Substitutions in a nanobody directed at a Gcp-like domain-containing protein

The target was a Gcp-like domain-containing protein from the Parcubacteria group, or possibly one domain of it.

Target sequence: MYLVIDVTTENPQLILYQSKKMIATYSWSGISDLSEKLLVEIDKFLAVNKIKLADVKKFRAKTNPRFMMTSNIVKTTVSILKWANG

Starting nanobody, numbered sequentially along the chain: QVQLQESGGGLEQPGGSLRLSCATSGVLVEYTDSGWYRQAPGKQRELVATFYKTGRLEYADFVEGRFTISRDNAKNTVYLQMNGLRPEDTAVYYCHATVDLDGGASSVTYWGQGTQVTVSS

Predicted structure:
Amino acid sequence: MYLVIDVTTENPQLILYQSKKMIATYSWSGISDLSEKLLVEIDKFLAVNKIKLADVKKFRAKTNPRFMMTSNIVKTTVSILKWANG
Amino acid sequence: QVQLQESGGGLEQPGGSLRLSCATSGVLVEYTDSGWYRQAPGKQRELVATFYKTGRLEYADFVEGRFTISRDNAKNTVYLQMNGLRPEDTAVYYCHATVDLDGGASSVTYWGQGTQVTVSS
């Protein structure tokens, strides 16, 4: 399993790949409370798909330089998730 | 587990027809916004048609009345009837189904593996 956290727009999106195929995407509205919501939304997305965090082998952030604070939040979250699986 | 399985792709002549099917399990299509995207080599995935859970239909402008989306709730299957095929319709066609969560505050979209449609030039 490969998870992409995409914050290139104002509608954050999670993209789940299995065997290089996009199998599910997840979105919610609002970027303003991302530091509080991101891990909660990741947990919801994994739970809906009955996927454990340990089953996600790779994490990637897709960021937009125009949203610097958001980009930093996502990069930090990816680092934490990699360490927790590590 | 939600699974979407496309079928019905193949090779056709210009002006020909194909019928794509998306057999769905793990979710009832009547409670989803479901339909079709396509992706040609080197291009972004683009919307073709959506059957909204409300019963409303949406088509991309390039469809120009040639394709018809339909849904069979008893078979839990979404269809795309493709008529008047053109070489530019050549792409991998992906079925999708979107489920709203948290009263519409968030959503999840499930994707099929794709079916190849090739229209000879």

All structures and binding effects described here were computed rather than measured.

1. The first step combined L101V and A105Y in the nanobody's CDR3 and gave a predicted loss against the starting design. L101 had rested against target Y26, and A105 had formed a backbone hydrogen bond with target S29. The variant could not be placed reliably, so the effects of a shorter hydrophobic side chain and a new aromatic ring could not be separated.

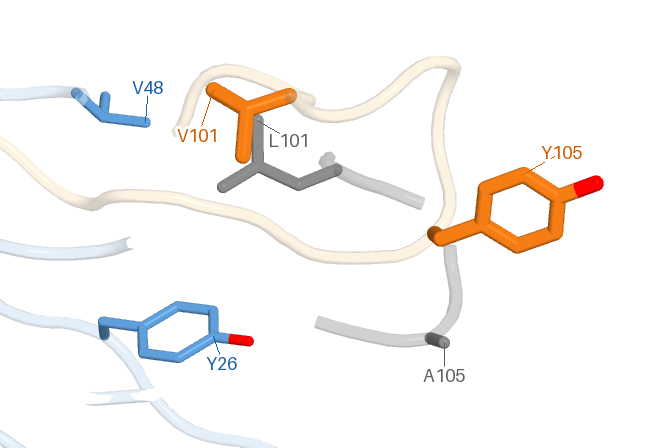
Nanobody L101V and A105Y with target Y26 and V48, showing old side chains in gray, new ones in orange and target residues in blue. Throughout, dashed lines are the polar contacts of just the one model drawn; the text follows the consensus of the predictions, so the two can differ.

2. D102Q, S106P and Y110N, all in CDR3, together produced a predicted loss. D102 had formed a salt bridge with target K44, S106 had hydrogen-bonded to target Y26 and lain against Y26 and W28, and Y110 had touched target A24. No dependable binding arrangement emerged. Removing a charge, constraining the backbone and giving up a ring could each have contributed.

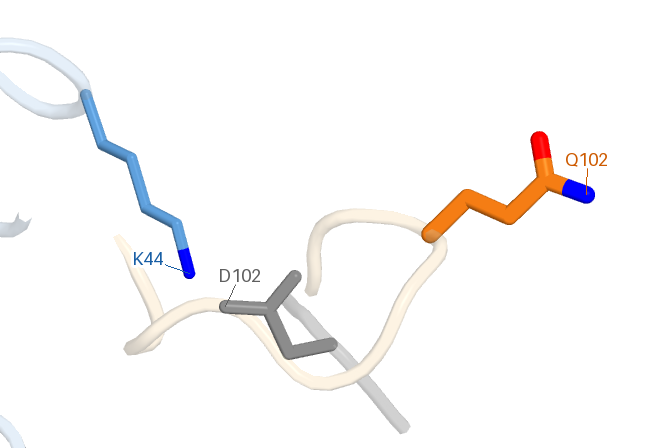
Nanobody D102Q, overlaid on the earlier design's pose, with target K44.

3. For the CDR3 substitutions D102S, S107F and Y110L, the result was a predicted loss. The original residues had supplied the salt bridge to target K44, hydrogen bonds to target S27 and contact with target A24, respectively. Serine cannot form a salt bridge and phenylalanine lacks a hydroxyl, but the variant's position was too uncertain to implicate either.

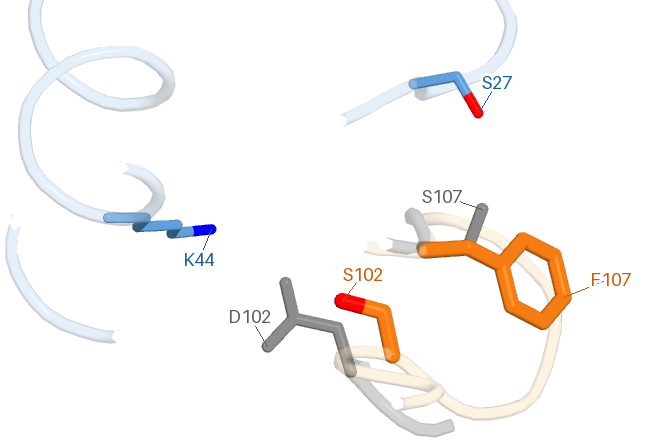
Nanobody S107F and D102S with target S27 and K44.

4. Pairing A105S with S107D led to a predicted loss. These CDR3 positions had bonded through their backbones to target S29 and S27. Both new residues could in principle keep such bonds, yet no credible complex was obtained, and the contacts offered no explanation.

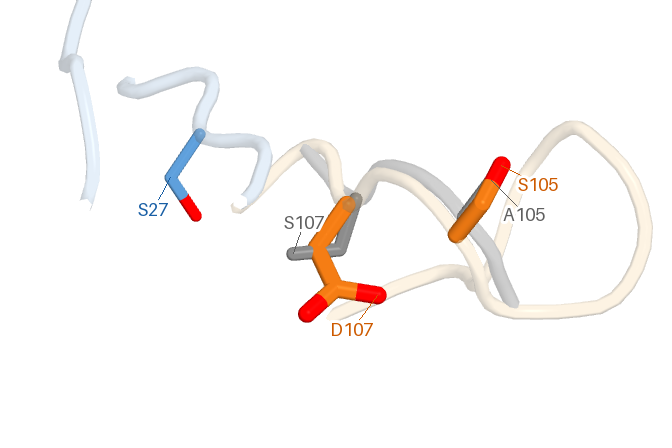
Nanobody S107D and A105S with target S27.

5. T109L, alone in CDR3, brought a predicted loss. T109 had paired its backbone with T25 in a target strand, whereas the leucine variant had no well-defined placement. Threonine's branched side chain favors extended backbones, so it may have supported this pairing better than leucine did.

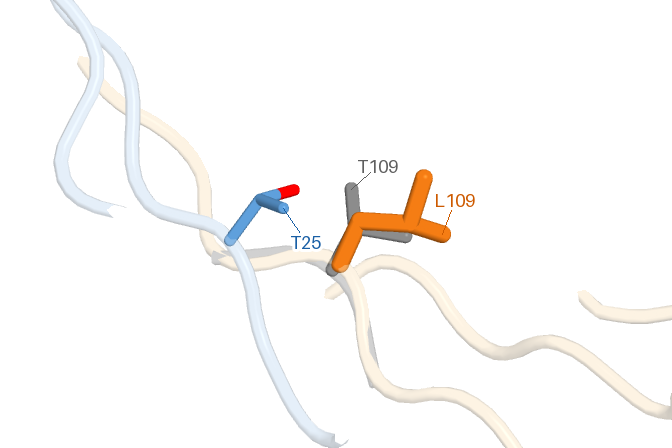
Nanobody T109L with target T25.

6. A predicted loss followed the CDR3 substitutions S106Y and Y110V. S106 had sat against target Y26 and W28, and Y110 against target A24, but the new contacts could not be established. Crowding at position 106 and reduced surface at position 110 were both possible causes. The starting design remained the running best.

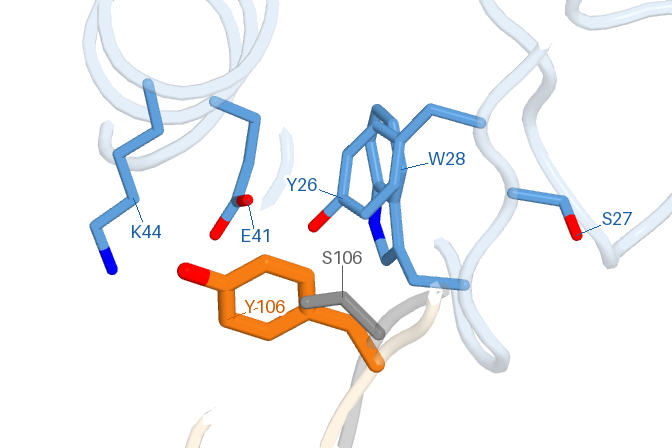
Nanobody S106Y with target Y26, S27, W28, E41 and K44.

7. T32S in CDR1 and D100Y in CDR3 yielded a predicted gain and became the running best. Neither position contacted the target consistently, before or after. Elsewhere, nanobody Y110 acquired a hydrogen bond to target N49, while framework W111 lost its bond to target T25 and framework Q113 its contact with target K21. The benefit was presumably indirect, perhaps through loop shape, and could not be assigned to either substitution.

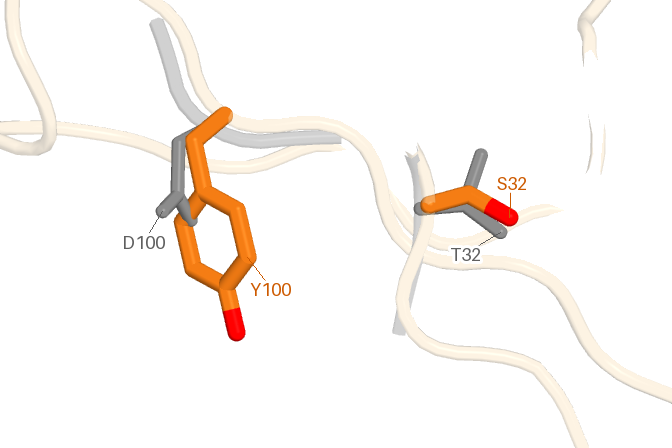
Nanobody T32S and D100Y, with no target residue close enough to be drawn.

8. With A105R in CDR3 came a predicted gain, and the arginine was carried forward. R105 kept alanine's backbone-to-backbone hydrogen bond with target S29, although an additional bond to that residue disappeared. Nanobody W111 regained its bond to target T25, and Q113 again met target K21. Arginine itself formed no salt bridge, so its local contacts did not explain the result. The nanobody may simply have settled better along the strand.

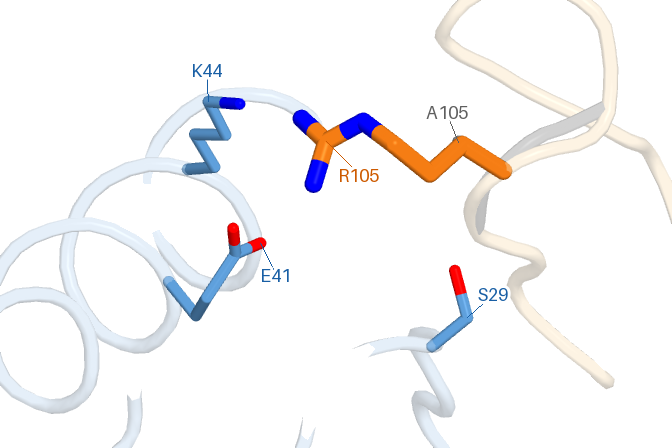
Nanobody A105R with target S29, E41 and K44.

9. The single CDR3 substitution S106N caused a large predicted loss. Serine had nestled against target Y26 and W28. Asparagine kept the Y26 contact and hydrogen-bonded to Y26 and target E41, but no longer lay against W28. Nanobody S107 added a bond to target S27, while R105 lost its backbone bond to target S29. The larger side chain may have displaced the loop at a cost that the new hydrogen bonds did not repay.

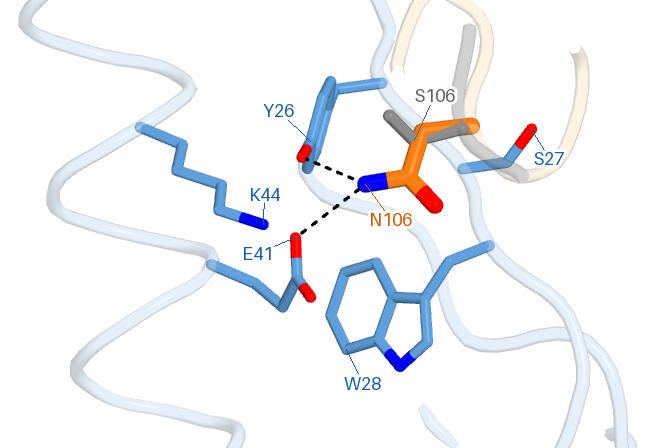
Nanobody S106N with target Y26, S27, W28, E41 and K44.

10. Changing consecutive CDR3 residues through S107E, V108Q and T109P resulted in a large predicted loss. S107 and T109 had paired with the backbone of target S27 and T25, while V108 had lain against target Y26 and F45. The variant could not be positioned with any certainty. Proline lacks the amide hydrogen used in strand pairing, and glutamine is a polar replacement beside aromatic rings, although neither effect was isolated.

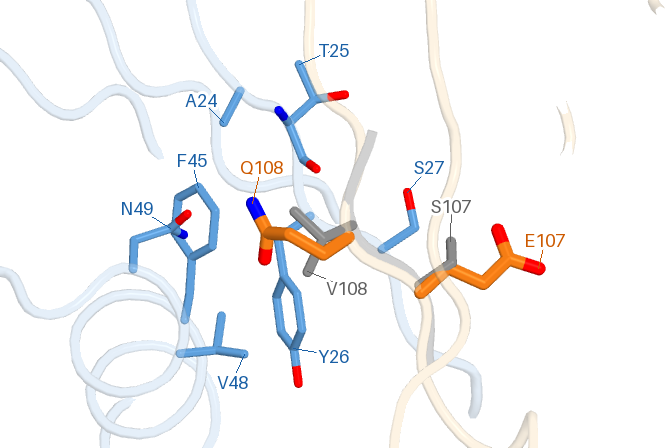
Nanobody V108Q and S107E, overlaid on the earlier design's pose, with target A24, T25, Y26, S27, F45, V48 and N49.

11. S107G, in CDR3, gave a large predicted loss. Glycine preserved serine's backbone bond to target S27, and the only contact to disappear was between nanobody Q113 and target K21. So small a difference hardly accounted for the outcome. Glycine's flexibility may have made the paired stretch harder to hold in shape.

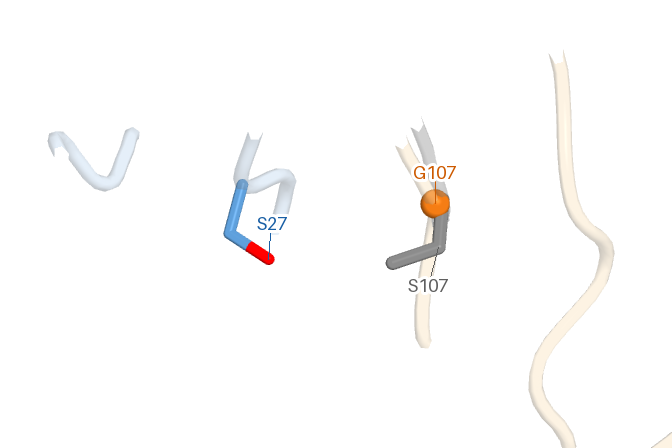
Nanobody S107G with target S27.

12. The outcome of L101F with Y110E, both in CDR3, was a large predicted loss. L101 had by then only grazed target Y26, whereas Y110 had contacted target A24 and hydrogen-bonded to target N49. No trustworthy arrangement was found for the variant. Replacing the ring at position 110 with a charge was a plausible cause, but the added bulk at position 101 could also have mattered.

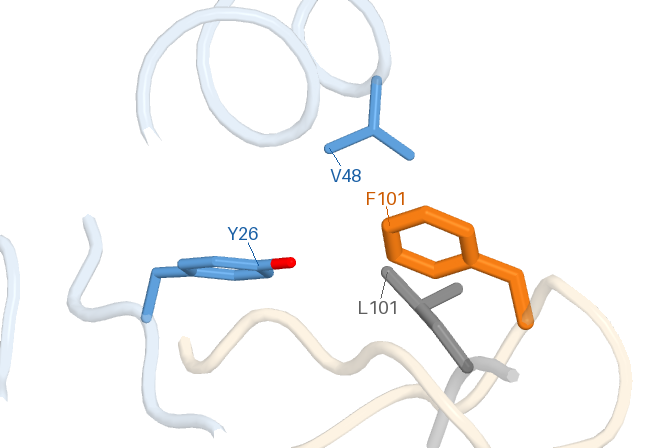
Nanobody L101F, overlaid on the earlier design's pose, with target Y26 and V48.

13. A large predicted loss came from D102M alone. This CDR3 aspartate had formed a salt bridge with K44 on a target helix, despite lying near the similarly charged target E41. With neutral methionine, the nanobody's placement became unclear. The attraction to K44 probably outweighed the repulsion from E41, in keeping with the earlier steps that removed this charge.

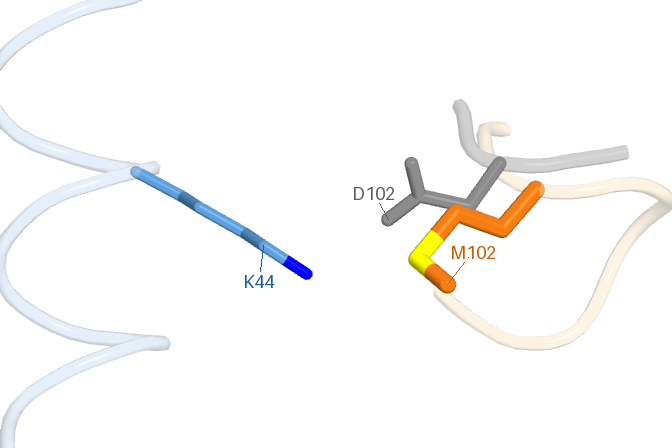
Nanobody D102M with target K44.

14. Y31D and S34A in CDR1, together with Y110W in CDR3, delivered a predicted gain, and all three entered the running best. The CDR1 positions had no stable target contact in either design. W110 retained tyrosine's hydrogen bond to target N49 but rested on target V48 instead of A24, while nanobody V108 lost contact with target Y26. The indole may have suited this helix by combining a broad nonpolar face with a hydrogen-bond donor, though its contribution was not separated from the CDR1 changes.

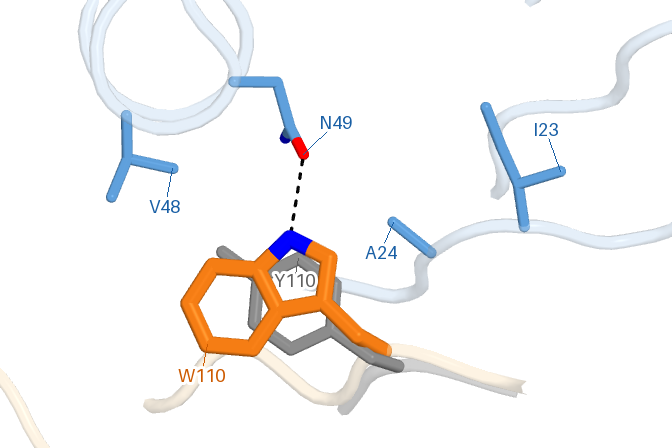
Nanobody Y110W with target I23, A24, V48 and N49.

15. Introducing R105G and S106D into CDR3 produced a large predicted loss. R105 had bonded to the backbone of target S29 and lain near the positive target K37, whereas glycine merely brushed target S27 and W28. D106 kept serine's contacts with target Y26 and W28, adding a hydrogen bond to Y26 and a salt bridge to target K44, but sat near the negative target E41. Nanobody L101 closed against Y26, and D102 was no longer near E41. The missing backbone bond, greater flexibility or new repulsion may have outweighed these additions.

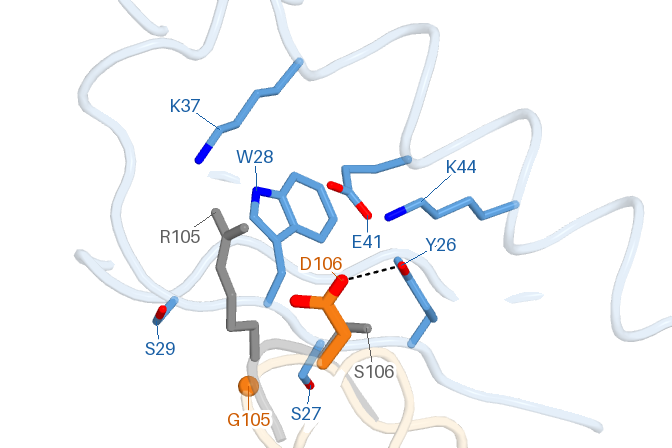
Nanobody S106D and R105G with target Y26, S27, W28, S29, K37, E41 and K44.

16. D102Q and S106N, both in CDR3, amounted to a predicted loss. The salt bridge from position 102 to target K44 dwindled to a faint contact. N106 hydrogen-bonded to target Y26 and E41, this time keeping serine's contact with both Y26 and W28. The lost charge probably contributed, although asparagine had also been unfavorable alone in step 9.

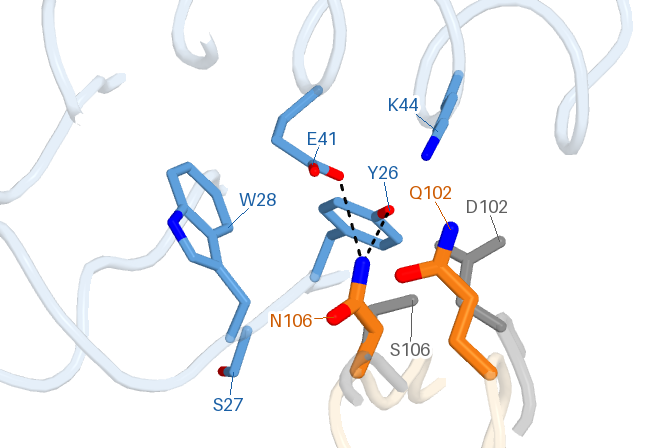
Nanobody S106N and D102Q with target Y26, S27, W28, E41 and K44.

The best design overall was that of step 14, carrying Y31D, T32S, S34A, D100Y, A105R and Y110W. It represented a large predicted gain over the start, with moderate confidence in the modelled interface.

Final sequence: QVQLQESGGGLEQPGGSLRLSCATSGVLVEDSDAGWYRQAPGKQRELVATFYKTGRLEYADFVEGRFTISRDNAKNTVYLQMNGLRPEDTAVYYCHATVYLDGGRSSVTWWGQGTQVTVSS

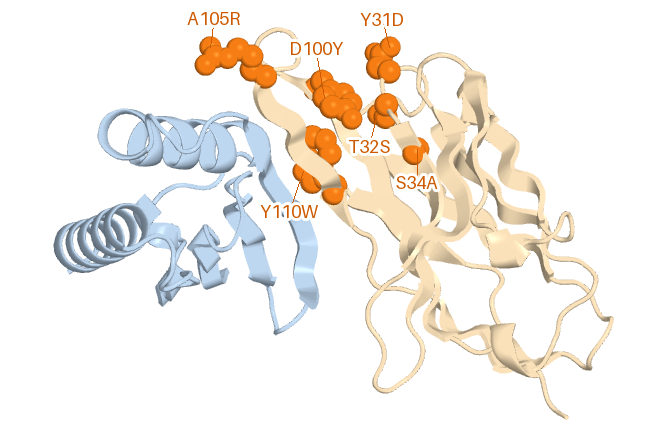
The final complex, with the target in pale blue, the nanobody in pale orange and side chains that differ from the start as orange spheres.

The predictions favored a nanobody that ran along the target's strand and adjoining loop, with R105, S107, T109 and W111 bonding to the backbone of target S29, S27, T25 and I23. Side chains mattered even at backbone contacts: arginine was preferred to alanine at 105, serine to glycine at 107, and threonine to leucine at 109. Framework W111 also covered target M22 to A24, and Q113 met target K21, although neither nanobody position was varied.

Beside this pairing, the predictions favored a negative charge at 102 for target K44 and a small serine at 106 against target Y26 and W28. Nonpolar V108 lay against target F45, and the best design placed an aromatic hydrogen-bond donor at 110 beside target V48 and N49, though these positions were changed only in combinations. The changes to avoid, by these predictions, were neutralizing D102, enlarging S106 for extra polar contacts, and introducing glycine or, less certainly, proline into the paired stretch.